The target is a Cupin type-2 domain-containing protein from the Rhizobium/Agrobacterium group.

Target sequence: MMSNSFVKMHGGEEAKRFFVLGDRVERRLRISGTWLNIFDVTVPSGSRTPKHAHASPEVFRILEGSLTIWRLTDNGPEEIEASAGDIVTIPPFMVHGYANRGTSPAVFSAVVDLEMAEFIEAEGATEPPKTSPSTETIARMTAAANAYGITILAA

Starting antibody Fv, with heavy (HC) and light (LC) chains each numbered sequentially: VH: EVQLVQSGAEVKKPGESLKISCKGSGYPVLISWLGWVRQMPGKGLEWMGIILILNSDTRYSPSFQGQVTISADKSITTAYLQWSSLKASDTAMYYCARNDLFRGAVFAYWGQGTLVTVSS VL: DIVMTQTPLSSPVTLGQPASISCRSSQSVQHSKGLNALSWLQQRPGQPPRLLIYKASKRASGVPDRFSGSGAGTDFTLKISRVEAEDVGVYYCMQYLQLPITFGGGTKVEIK

Predicted structure:
């Protein structure tokens, strides 16, 4: 039987913090020896992800603000607007992305697998970026993502 | 099960056009990068480029940019490698290869190869 | 471009004895604090390449445990603990940290 250990799930002052494409990402839960990871993500006004796909399913619970989520479904592309209290799921391999089109930050909690967590920790910066990511930075992150089983689509 | 099936061997003359194919199945084909690799007779491996079949996003090796066209038809999960005018120096084995999204392994699976012979 | 240099070019080996293949890159193939984007491929005579090792040290599915990879940054090694007749072929290292993807020149393993 595997031993269980937990990162403290409350109180943000000791959470491990990263910045991924300008979004603040804080690790809230990692169960040692398992795939289960929980991150809180703060998305500044105007921030967005590239469209991407991966084997990991994702569960987003919106905590504050609003987030526009784009998904490529079997019936074609769709956008949904998610606000505080909503839960959005991303099935395995579904192409998706998100954007904050509002004027204030959006915050969501994400449940992700080990490969996604390792990508975030490996590629996350320790300081917030001063400017939007360059084309070169996007290309480097896109290549790096493949080693974690993440496909990033060109903007 | 066989996941990458390439078109058959080709014998061509210099100046002729050619399009060879690599059909993917049994994995998430549209979102897995697929690459083309050349192996000249008795030589090593050379990366030619990669394509994402879903949207035809294509990246070429500088050595092959402008020399070949990599394309895809997503409706039949197939990638192509194409020459508008073959040279004798294009005589080689051509492989396609794809990533494994579960393990994050680049070029984890390879097609059987397509031998292209270009001679007068 | 990241240049990959393999040594030796040829490795004749007595059956049951170990083999060791070196791969050096002209610059680091390690993501920041992350993984080493280095693979080893095997090409048996008349066959397509086959993935043996990825992320420098992880064996691909179906690869015997006599194959092992090690190293980090710019210096990597593939070892075969006891060479068998089926191990005859050419072995390539491959970096995938950045485009263009580049291969080593290959090492021919043969039974003497």
């Amino acid at each position: 039987m595997m031993s269980n250990s937990f990162v403290k799930m409350h109180g943000g002052e000791e959470a491990k913090r990263f910045f991924v494409l300008g979004d603040r990402v804080e690790r809230r839960l990692r169960i040692s020896g398992t795939w289960l990871n929980i991150f809180d993500v703060t998305v500044p006004s105007g921030s967005r992800t590239p469209k991407h796909a991966h084997a990991s399913p994702e569960v987003f619970r919106i905590l504050e603000g609003s987030l526009t989520i784009w998904r490529l479904t079997d019936n074609g592309p769709e956008e949904i607007e998610a606000s505080a209290g909503d839960i959005v799921t991303i099935p395995p391999f579904m192409v998706h992305g998100y954007a904050n089109r509002g004027t204030s930050p959006a915050v969501f909690s994400a449940v992700v697998d080990l490969e996604m967590a390792e990508f975030i920790e490996a590629e996350g910066a320790t300081e917030p970026p001063k400017t939007s990511p360059s084309t070169e930075t996007i290309a480097r992150m896109t290549a790096a993502a493949n080693a974690y089983g993440i496909t990033i689509l060109a903007a | 099960e066989v996941q990458l099936v390439q078109s058959g061997a080709e014998v061509k003359k210099p100046g002729e056009s050619l399009k060879i194919s690599c059909k993917g199945s049994g994995y998430p084909v549209l979102i897995s990068w697929l690459g083309w690799v050349r192996q000249m007779p008795g030589k090593g491996l050379e990366w030619m480029g990669i394509i994402l079949i879903l949207n035809s996003d294509t990246r070429y090796s500088p050595s092959f940019q402008g020399q070949v066209t990599i394309s895809a038809d997503k409706s039949i999960t197939t990638a192509y490698l194409q020459w508008s005018s073959l040279k004798a120096s294009d005589t080689a084995m051509y492989y396609c290869a794809r990533n494994d999204l579960f393990r994050g392994a680049v070029f984890a699976y390879w097609g059987q190869g397509t031998l292209v012979t270009v001679s007068s | 471009d990241i240049v990959m240099t393999q040594t030796p070019l040829s490795s004749p080996v007595t059956l049951g004895q170990p083999a060791s293949i070196s791969c050096r890159s002209s610059q680091s193939v390690q993501h920041s604090k992350g993984l080493n984007a280095l693979s080893w491929l095997q090409q048996r005579p008349g066959q397509p390449p086959r993935l043996l090792i990825y992320k420098a040290s992880k064996r691909a599915s179906g690869v015997p445990d006599r194959f092992s990879g090690s190293g980090a940054g710019t210096d990597f090694t593939l070892k075969i603990s006891r060479v068998e007749a089926e191990d005859v072929g050419v072995y390539y290292c491959m970096q995938y940290l950045q485009l263009p993807i580049t291969f080593g020149g290959g090492t021919k393993v043969e039974i003497k």

All structures and binding effects described here come from computation, not measurement.

Problem: Would HC p.Ile31Val, in CDR-H1, disrupt binding to the target?

Solution: No, it enhances predicted binding. HC Ile31 rests against target Ala53 and Phe93, and its backbone hydrogen-bonds to target Thr151. Valine, one carbon smaller, gives up only the Phe93 contact. The contacts show no gain, though the shorter side chain may fit more easily. This variant becomes the working design.

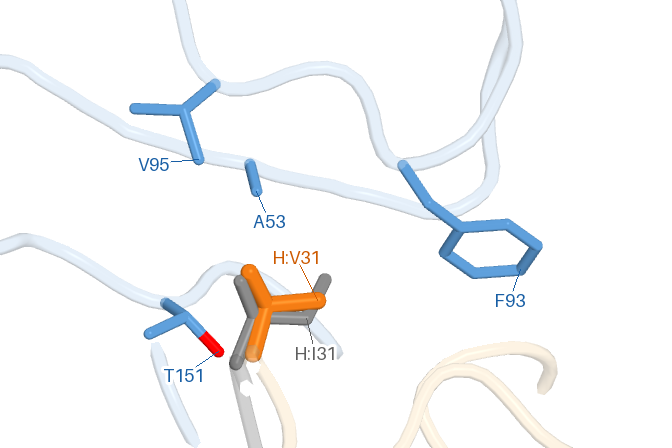
HC p.Ile31Val, with the old side chain gray, the new one orange, and target Ala53, Phe93, Val95 and Thr151 blue. The close-ups each come from a single predicted structure, whose polar contacts are dashed; the text follows the consensus of the predictions, so the two can differ.

Problem: Does pairing LC p.Ser32Arg in CDR-L1 with LC p.Leu97Phe in CDR-L3 hurt binding?

Solution: No, it is predicted to help. LC Ser32 only grazes target Ala122, whereas arginine hydrogen-bonds to the backbone of target Glu123 and lies against Glu123 and Arg140, despite sharing the latter's charge. LC residue 97 just brushes target Ala143 either way, and HC Trp33 loses a hydrogen bond to target Asn146. Arginine's reach may explain the gain, but neither mutation is tested alone. Both join the working design.

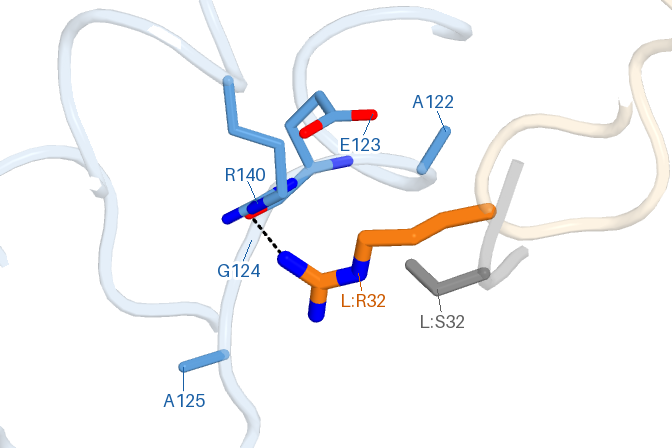
LC p.Ser32Arg beside target Ala122, Glu123 and Arg140.

Problem: Can you say whether HC p.Asp57Met, in CDR-H2, raises binding?

Solution: It doesn't; it lowers predicted binding. HC Asp57 has only a glancing contact with target Ala154, while methionine settles against target Leu153. That added hydrophobic contact leaves the decline unexplained. The working design keeps aspartate.

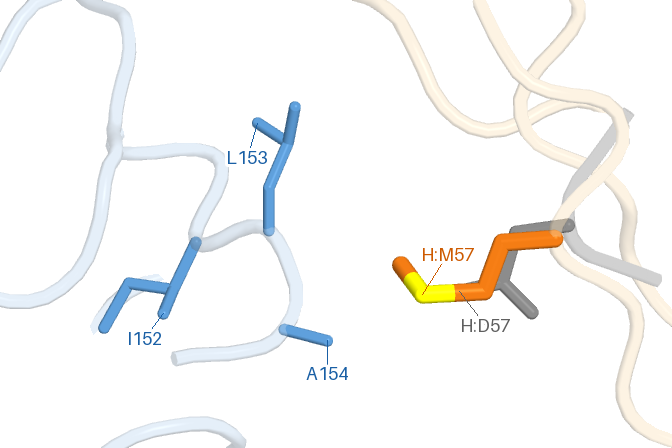
HC p.Asp57Met near target Ile152, Leu153 and Ala154.

Problem: With LC p.Lys55Met, in CDR-L2, is binding tightened or loosened?

Solution: Greatly loosened, by the look of the prediction. LC Lys55 forms a salt bridge with target Glu115 and a hydrogen bond to the backbone of target Ala147. Methionine has similar length but no charged amino group, and merely skims Ala147. Losing both polar links is the likely cost, and lysine stays.

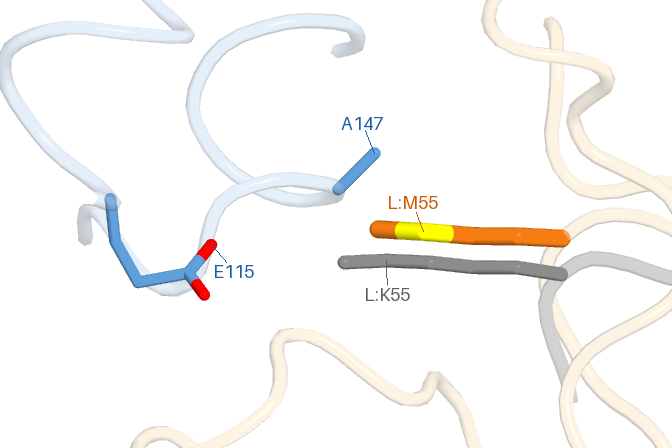
LC p.Lys55Met with target Glu115 and Ala147.

Problem: How would you characterise the binding outcome of HC p.Leu52His, in CDR-H2?

Solution: Severely impaired binding is predicted. HC Leu52 lies against target Thr151 and Leu153, a loop surface that probably suits an aliphatic side chain better than a polar ring. The variant cannot be placed reliably on the target, so its contacts are unknown. Leucine stays.

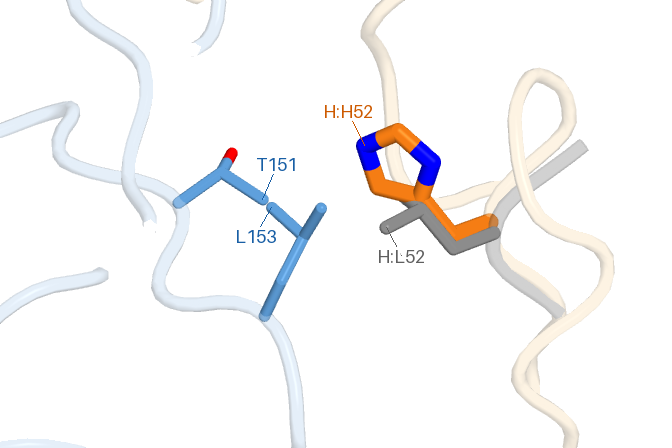
HC p.Leu52His, laid onto the earlier design's pose, beside target Thr151 and Leu153.

Problem: Rate LC p.Lys33Val, in CDR-L1: helps, hurts, or neutral?

Solution: Hurts, as computed. Both side chains touch target Ala122, so the contacts offer no explanation. Lysine's positive charge might suit this helix, which carries target Glu121 and Glu123. The mutation is dropped.

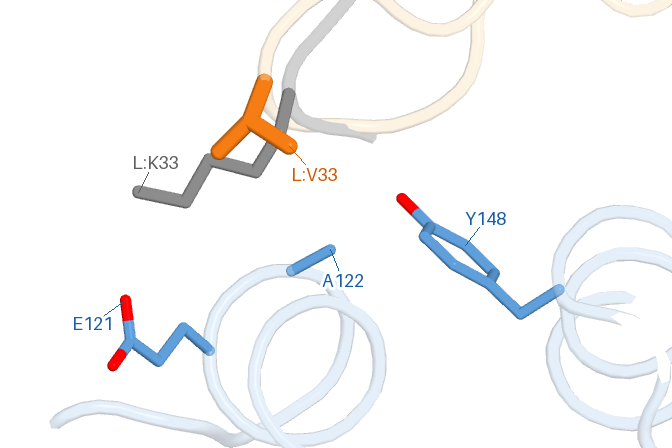
LC p.Lys33Val near target Glu121, Ala122 and Tyr148.

Problem: Would LC p.Arg32Tyr, in CDR-L1, disrupt binding?

Solution: Yes, modelled binding weakens. LC Arg32 hydrogen-bonds to the backbone of target Glu123 and presses against Glu123 and Arg140. Tyrosine makes only faint contact with target Ala122, Glu123, Gly124 and Arg140. Removing the nearby like charge apparently fails to repay the lost bond and packing. Arginine stays.

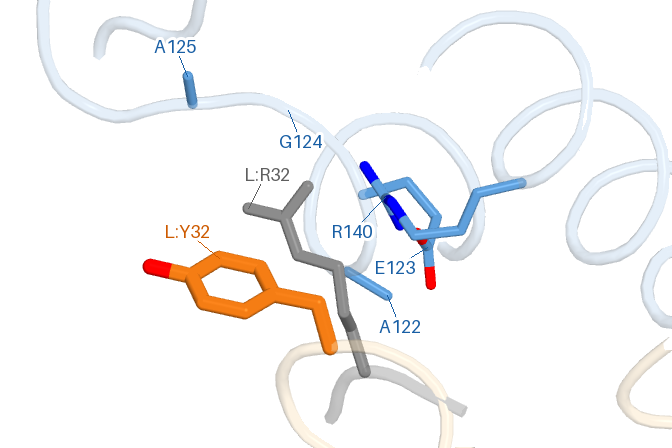
LC p.Arg32Tyr beside target Ala122, Glu123, Gly124 and Arg140.

Problem: Does the CDR-H2 combination of HC p.Leu52Val and HC p.Asn55Asp hurt binding?

Solution: Yes, it hurts predicted binding badly. Beforehand, HC Leu52 sits against target Thr151 and Leu153, and HC Asn55 grazes Leu153. Afterwards, the binder's position is too uncertain to assign contacts. Valine may be too short to replace leucine, but the new negative charge could also contribute. Neither mutation is kept.

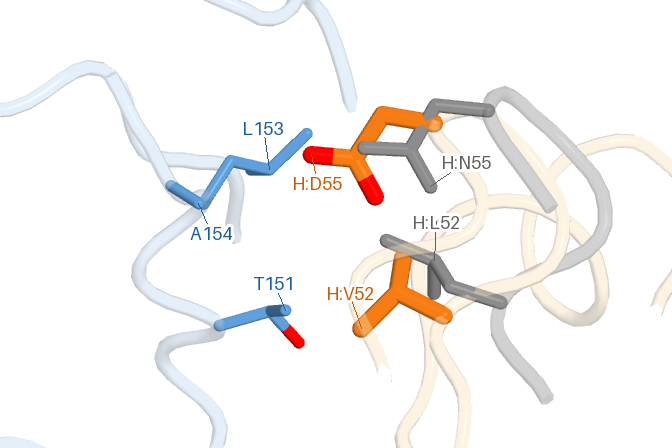
HC p.Leu52Val and HC p.Asn55Asp with target Thr151, Leu153 and Ala154.

Problem: Can you say whether HC p.Val31Asn in CDR-H1, together with LC p.Arg32Phe in CDR-L1, raises binding?

Solution: It doesn't; computed binding falls sharply. No dependable arrangement of the complex emerges. Asparagine puts a polar amide where valine meets target Ala53, and phenylalanine cannot reproduce arginine's hydrogen bond to the backbone of target Glu123. Either or both may be responsible, and both are discarded.

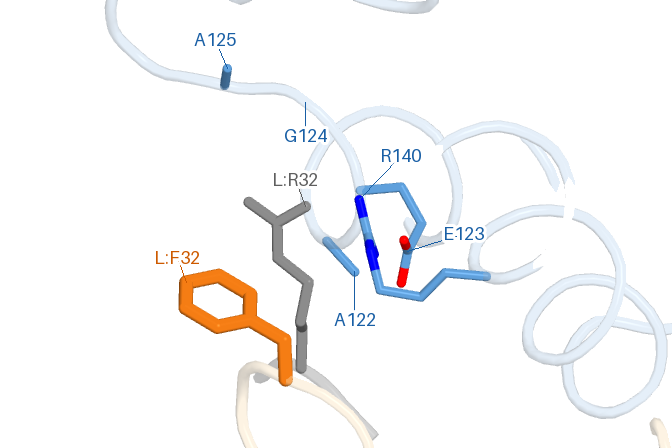
LC p.Arg32Phe, laid onto the earlier design's pose, near target Ala122, Glu123 and Arg140.

Problem: With HC p.Leu101Lys and HC p.Arg103Thr, both in CDR-H3, is binding tightened or loosened?

Solution: Much loosened, according to the model. HC Leu101 nestles against target Phe93 and Gly149. Lysine still meets Phe93 and adds hydrogen bonds to target Thr151 and the backbones of Ala53 and Gly149. HC residue 103 remains peripheral, brushing target Ala147 as arginine and both Glu115 and Ala147 as threonine. The new bonds may not compensate for taking lysine's charge out of water, although losing arginine could matter too. The working design is unchanged.

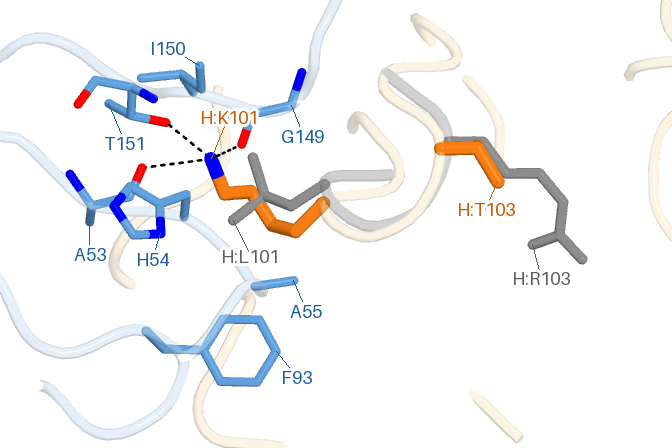
HC p.Leu101Lys and HC p.Arg103Thr with target Ala53, Phe93, Gly149 and Thr151.

Problem: How would you characterise the binding outcome of HC p.Phe102Arg, in CDR-H3?

Solution: Improved binding is predicted. Phenylalanine and arginine both lie against target Ala55 and Phe93, so the contacts do not account for the gain. Arginine's hydrocarbon stem may preserve the packing while its charged tip stays in water. The mutation joins the working design.

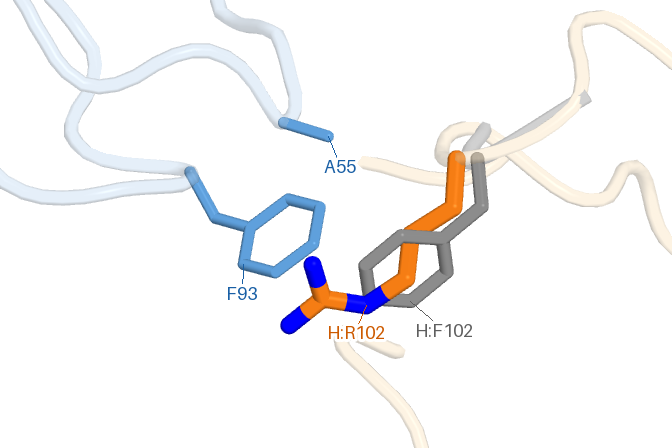
HC p.Phe102Arg beside target Ala55 and Phe93.

Problem: Rate the CDR-L1 pair LC p.Arg32His and LC p.Leu35Tyr: helps, hurts, or neutral?

Solution: Hurts, by a large computed margin. Histidine trades arginine's hydrogen bond to the backbone of target Glu123 for one to that of Ala122, and the like-charge pairing with target Arg140 disappears. Tyrosine retains leucine's packing against target Ala147 and Tyr148 and adds a hydrogen bond to the backbone of Ala144. These contacts give no clear reason for the drop, though tyrosine might crowd the helix. Neither mutation is kept.

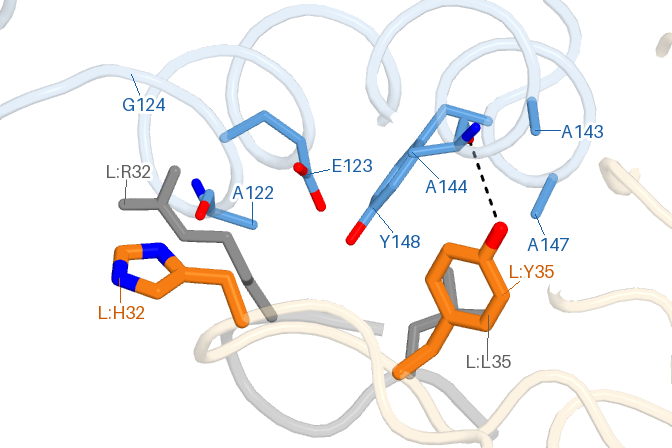
LC p.Arg32His and LC p.Leu35Tyr with target Ala122, Glu123, Ala144, Ala147 and Tyr148.

Problem: Would LC p.Tyr96Ser, in CDR-L3, disrupt binding?

Solution: No, predicted binding looks undisturbed. LC Tyr96 leans on target Ala147, whereas the small serine makes no lasting contact with the target. The ring's packing therefore seems to contribute little. With nothing gained, the working design keeps tyrosine.

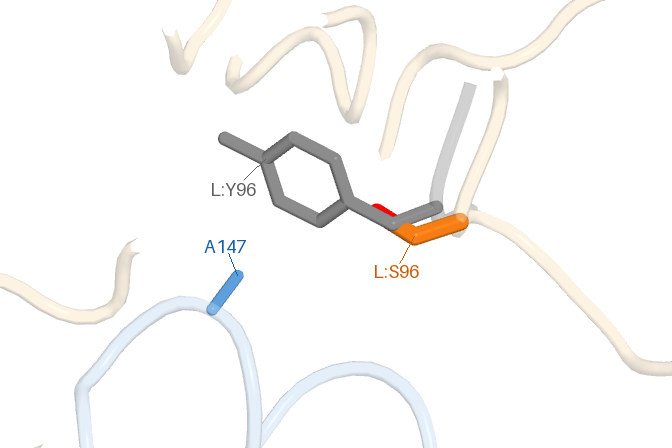
LC p.Tyr96Ser near target Ala147.

Problem: Does HC p.Pro28Val in CDR-H1, combined with LC p.His31Tyr in CDR-L1, hurt binding?

Solution: Yes, it hurts modelled binding. Valine keeps proline's contact with target Phe93, and tyrosine extends histidine's contact with target Ala144 to Ala143. Nearby, HC Tyr27 now meets target Phe93. LC Arg32 gains a salt bridge with target Glu123, loses its proximity to Arg140 and contacts Ala122, which LC Lys33 releases. These mostly favorable-looking changes do not explain the decline; lost proline rigidity or a strained CDR-L1 might. Both mutations are dropped.

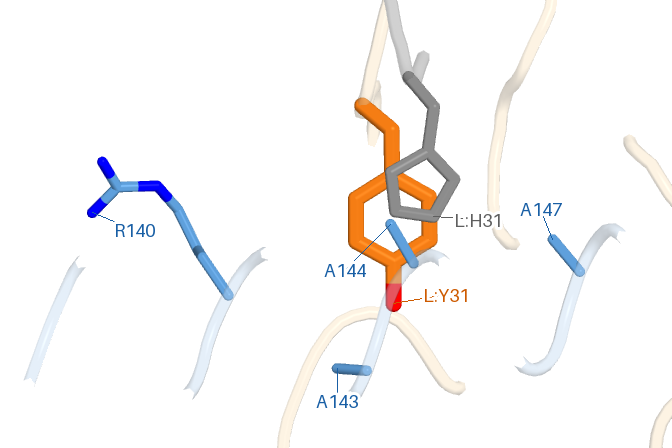
LC p.His31Tyr beside target Arg140, Ala143, Ala144 and Ala147.

Problem: Can you say whether HC p.Leu101Trp in CDR-H3, with LC p.Lys33His in CDR-L1, raises binding?

Solution: It doesn't; predicted binding is far lower. Tryptophan keeps leucine's contact with target Phe93 but exchanges Gly149 for Ala55. Histidine, like lysine, touches target Ala122. The bulky indole may fit poorly, and losing lysine's charge may also cost something, as it might with valine at LC position 33. The effects cannot be separated, and neither mutation is kept.

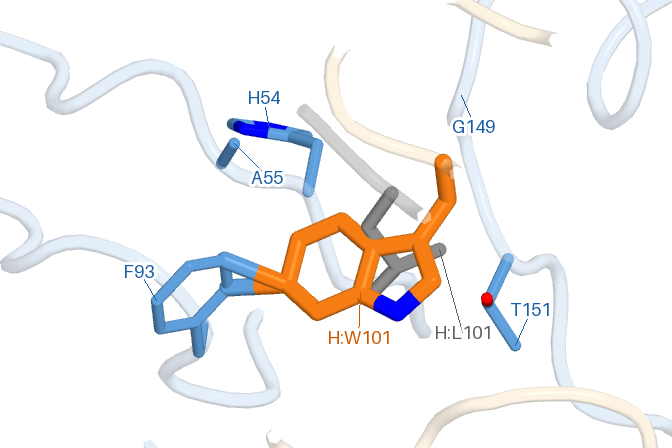
HC p.Leu101Trp among target Ala55, Phe93, Gly149 and Thr151.

Problem: With HC p.Val31Thr, in CDR-H1, is binding tightened or loosened?

Solution: Greatly loosened, going by the prediction. Threonine preserves both the packing against target Ala53 and the backbone hydrogen bond to target Thr151, so the contacts leave this unexplained. It resembles valine in shape but replaces a methyl with a hydroxyl, which may be costly to bury against a nonpolar surface. Valine stays.

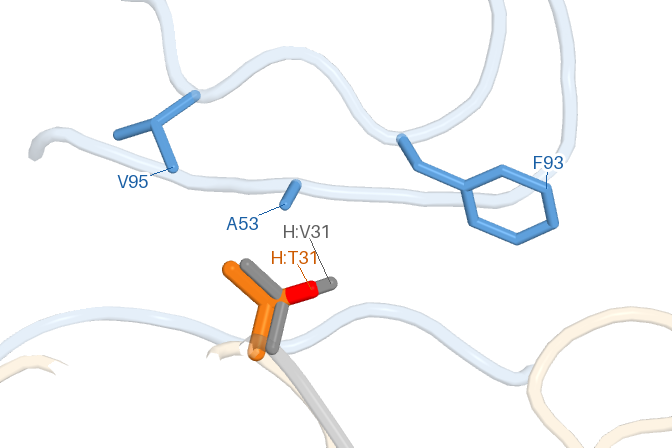
HC p.Val31Thr beside target Ala53, Phe93 and Val95.

The best design overall carries HC p.Ile31Val, HC p.Phe102Arg, LC p.Ser32Arg and LC p.Leu97Phe. It is predicted to bind far better than the starting design, and its interface is modelled with confidence.

Final sequence: VH: EVQLVQSGAEVKKPGESLKISCKGSGYPVLVSWLGWVRQMPGKGLEWMGIILILNSDTRYSPSFQGQVTISADKSITTAYLQWSSLKASDTAMYYCARNDLRRGAVFAYWGQGTLVTVSS VL: DIVMTQTPLSSPVTLGQPASISCRSSQSVQHRKGLNALSWLQQRPGQPPRLLIYKASKRASGVPDRFSGSGAGTDFTLKISRVEAEDVGVYYCMQYFQLPITFGGGTKVEIK

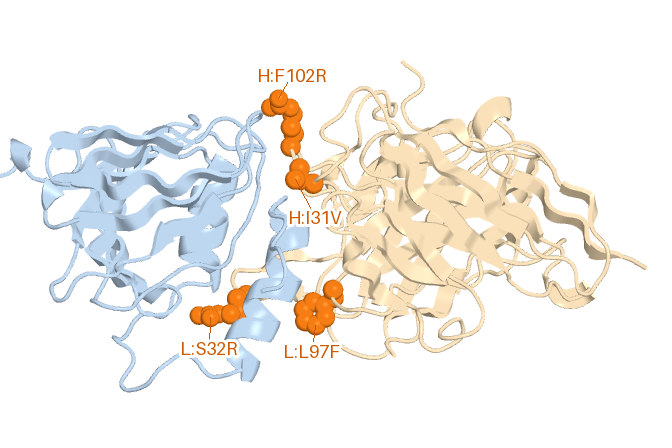
The whole final complex, with the target pale blue, the binder pale orange, and side chains that differ from the start as orange spheres.

Against this target's loops, the predictions favor modestly sized hydrophobic side chains: HC Val31 on target Ala53, with its backbone bonded to Thr151; HC Leu52 on target Thr151 and Leu153; and HC Leu101 on target Phe93 and Gly149. At HC position 102, beside target Ala55 and Phe93, they prefer arginine to phenylalanine.

Along the target's helices, they favor long, positively charged side chains: LC Lys55 paired with target Glu115, LC Arg32 reaching the backbone of target Glu123, and LC Lys33 beside target Ala122. HC Pro28, LC His31 and LC Leu35 look worth keeping, though, as with HC Leu101, the evidence comes only from paired mutations. LC Tyr96 appears replaceable.

The predictions argue against polar side chains at HC positions 31 and 52, aromatic rings at LC position 32, and removing the charge at LC position 55. They also caution against choosing a mutation for added contacts alone, since several variants gain hydrogen bonds or packing and still fare worse.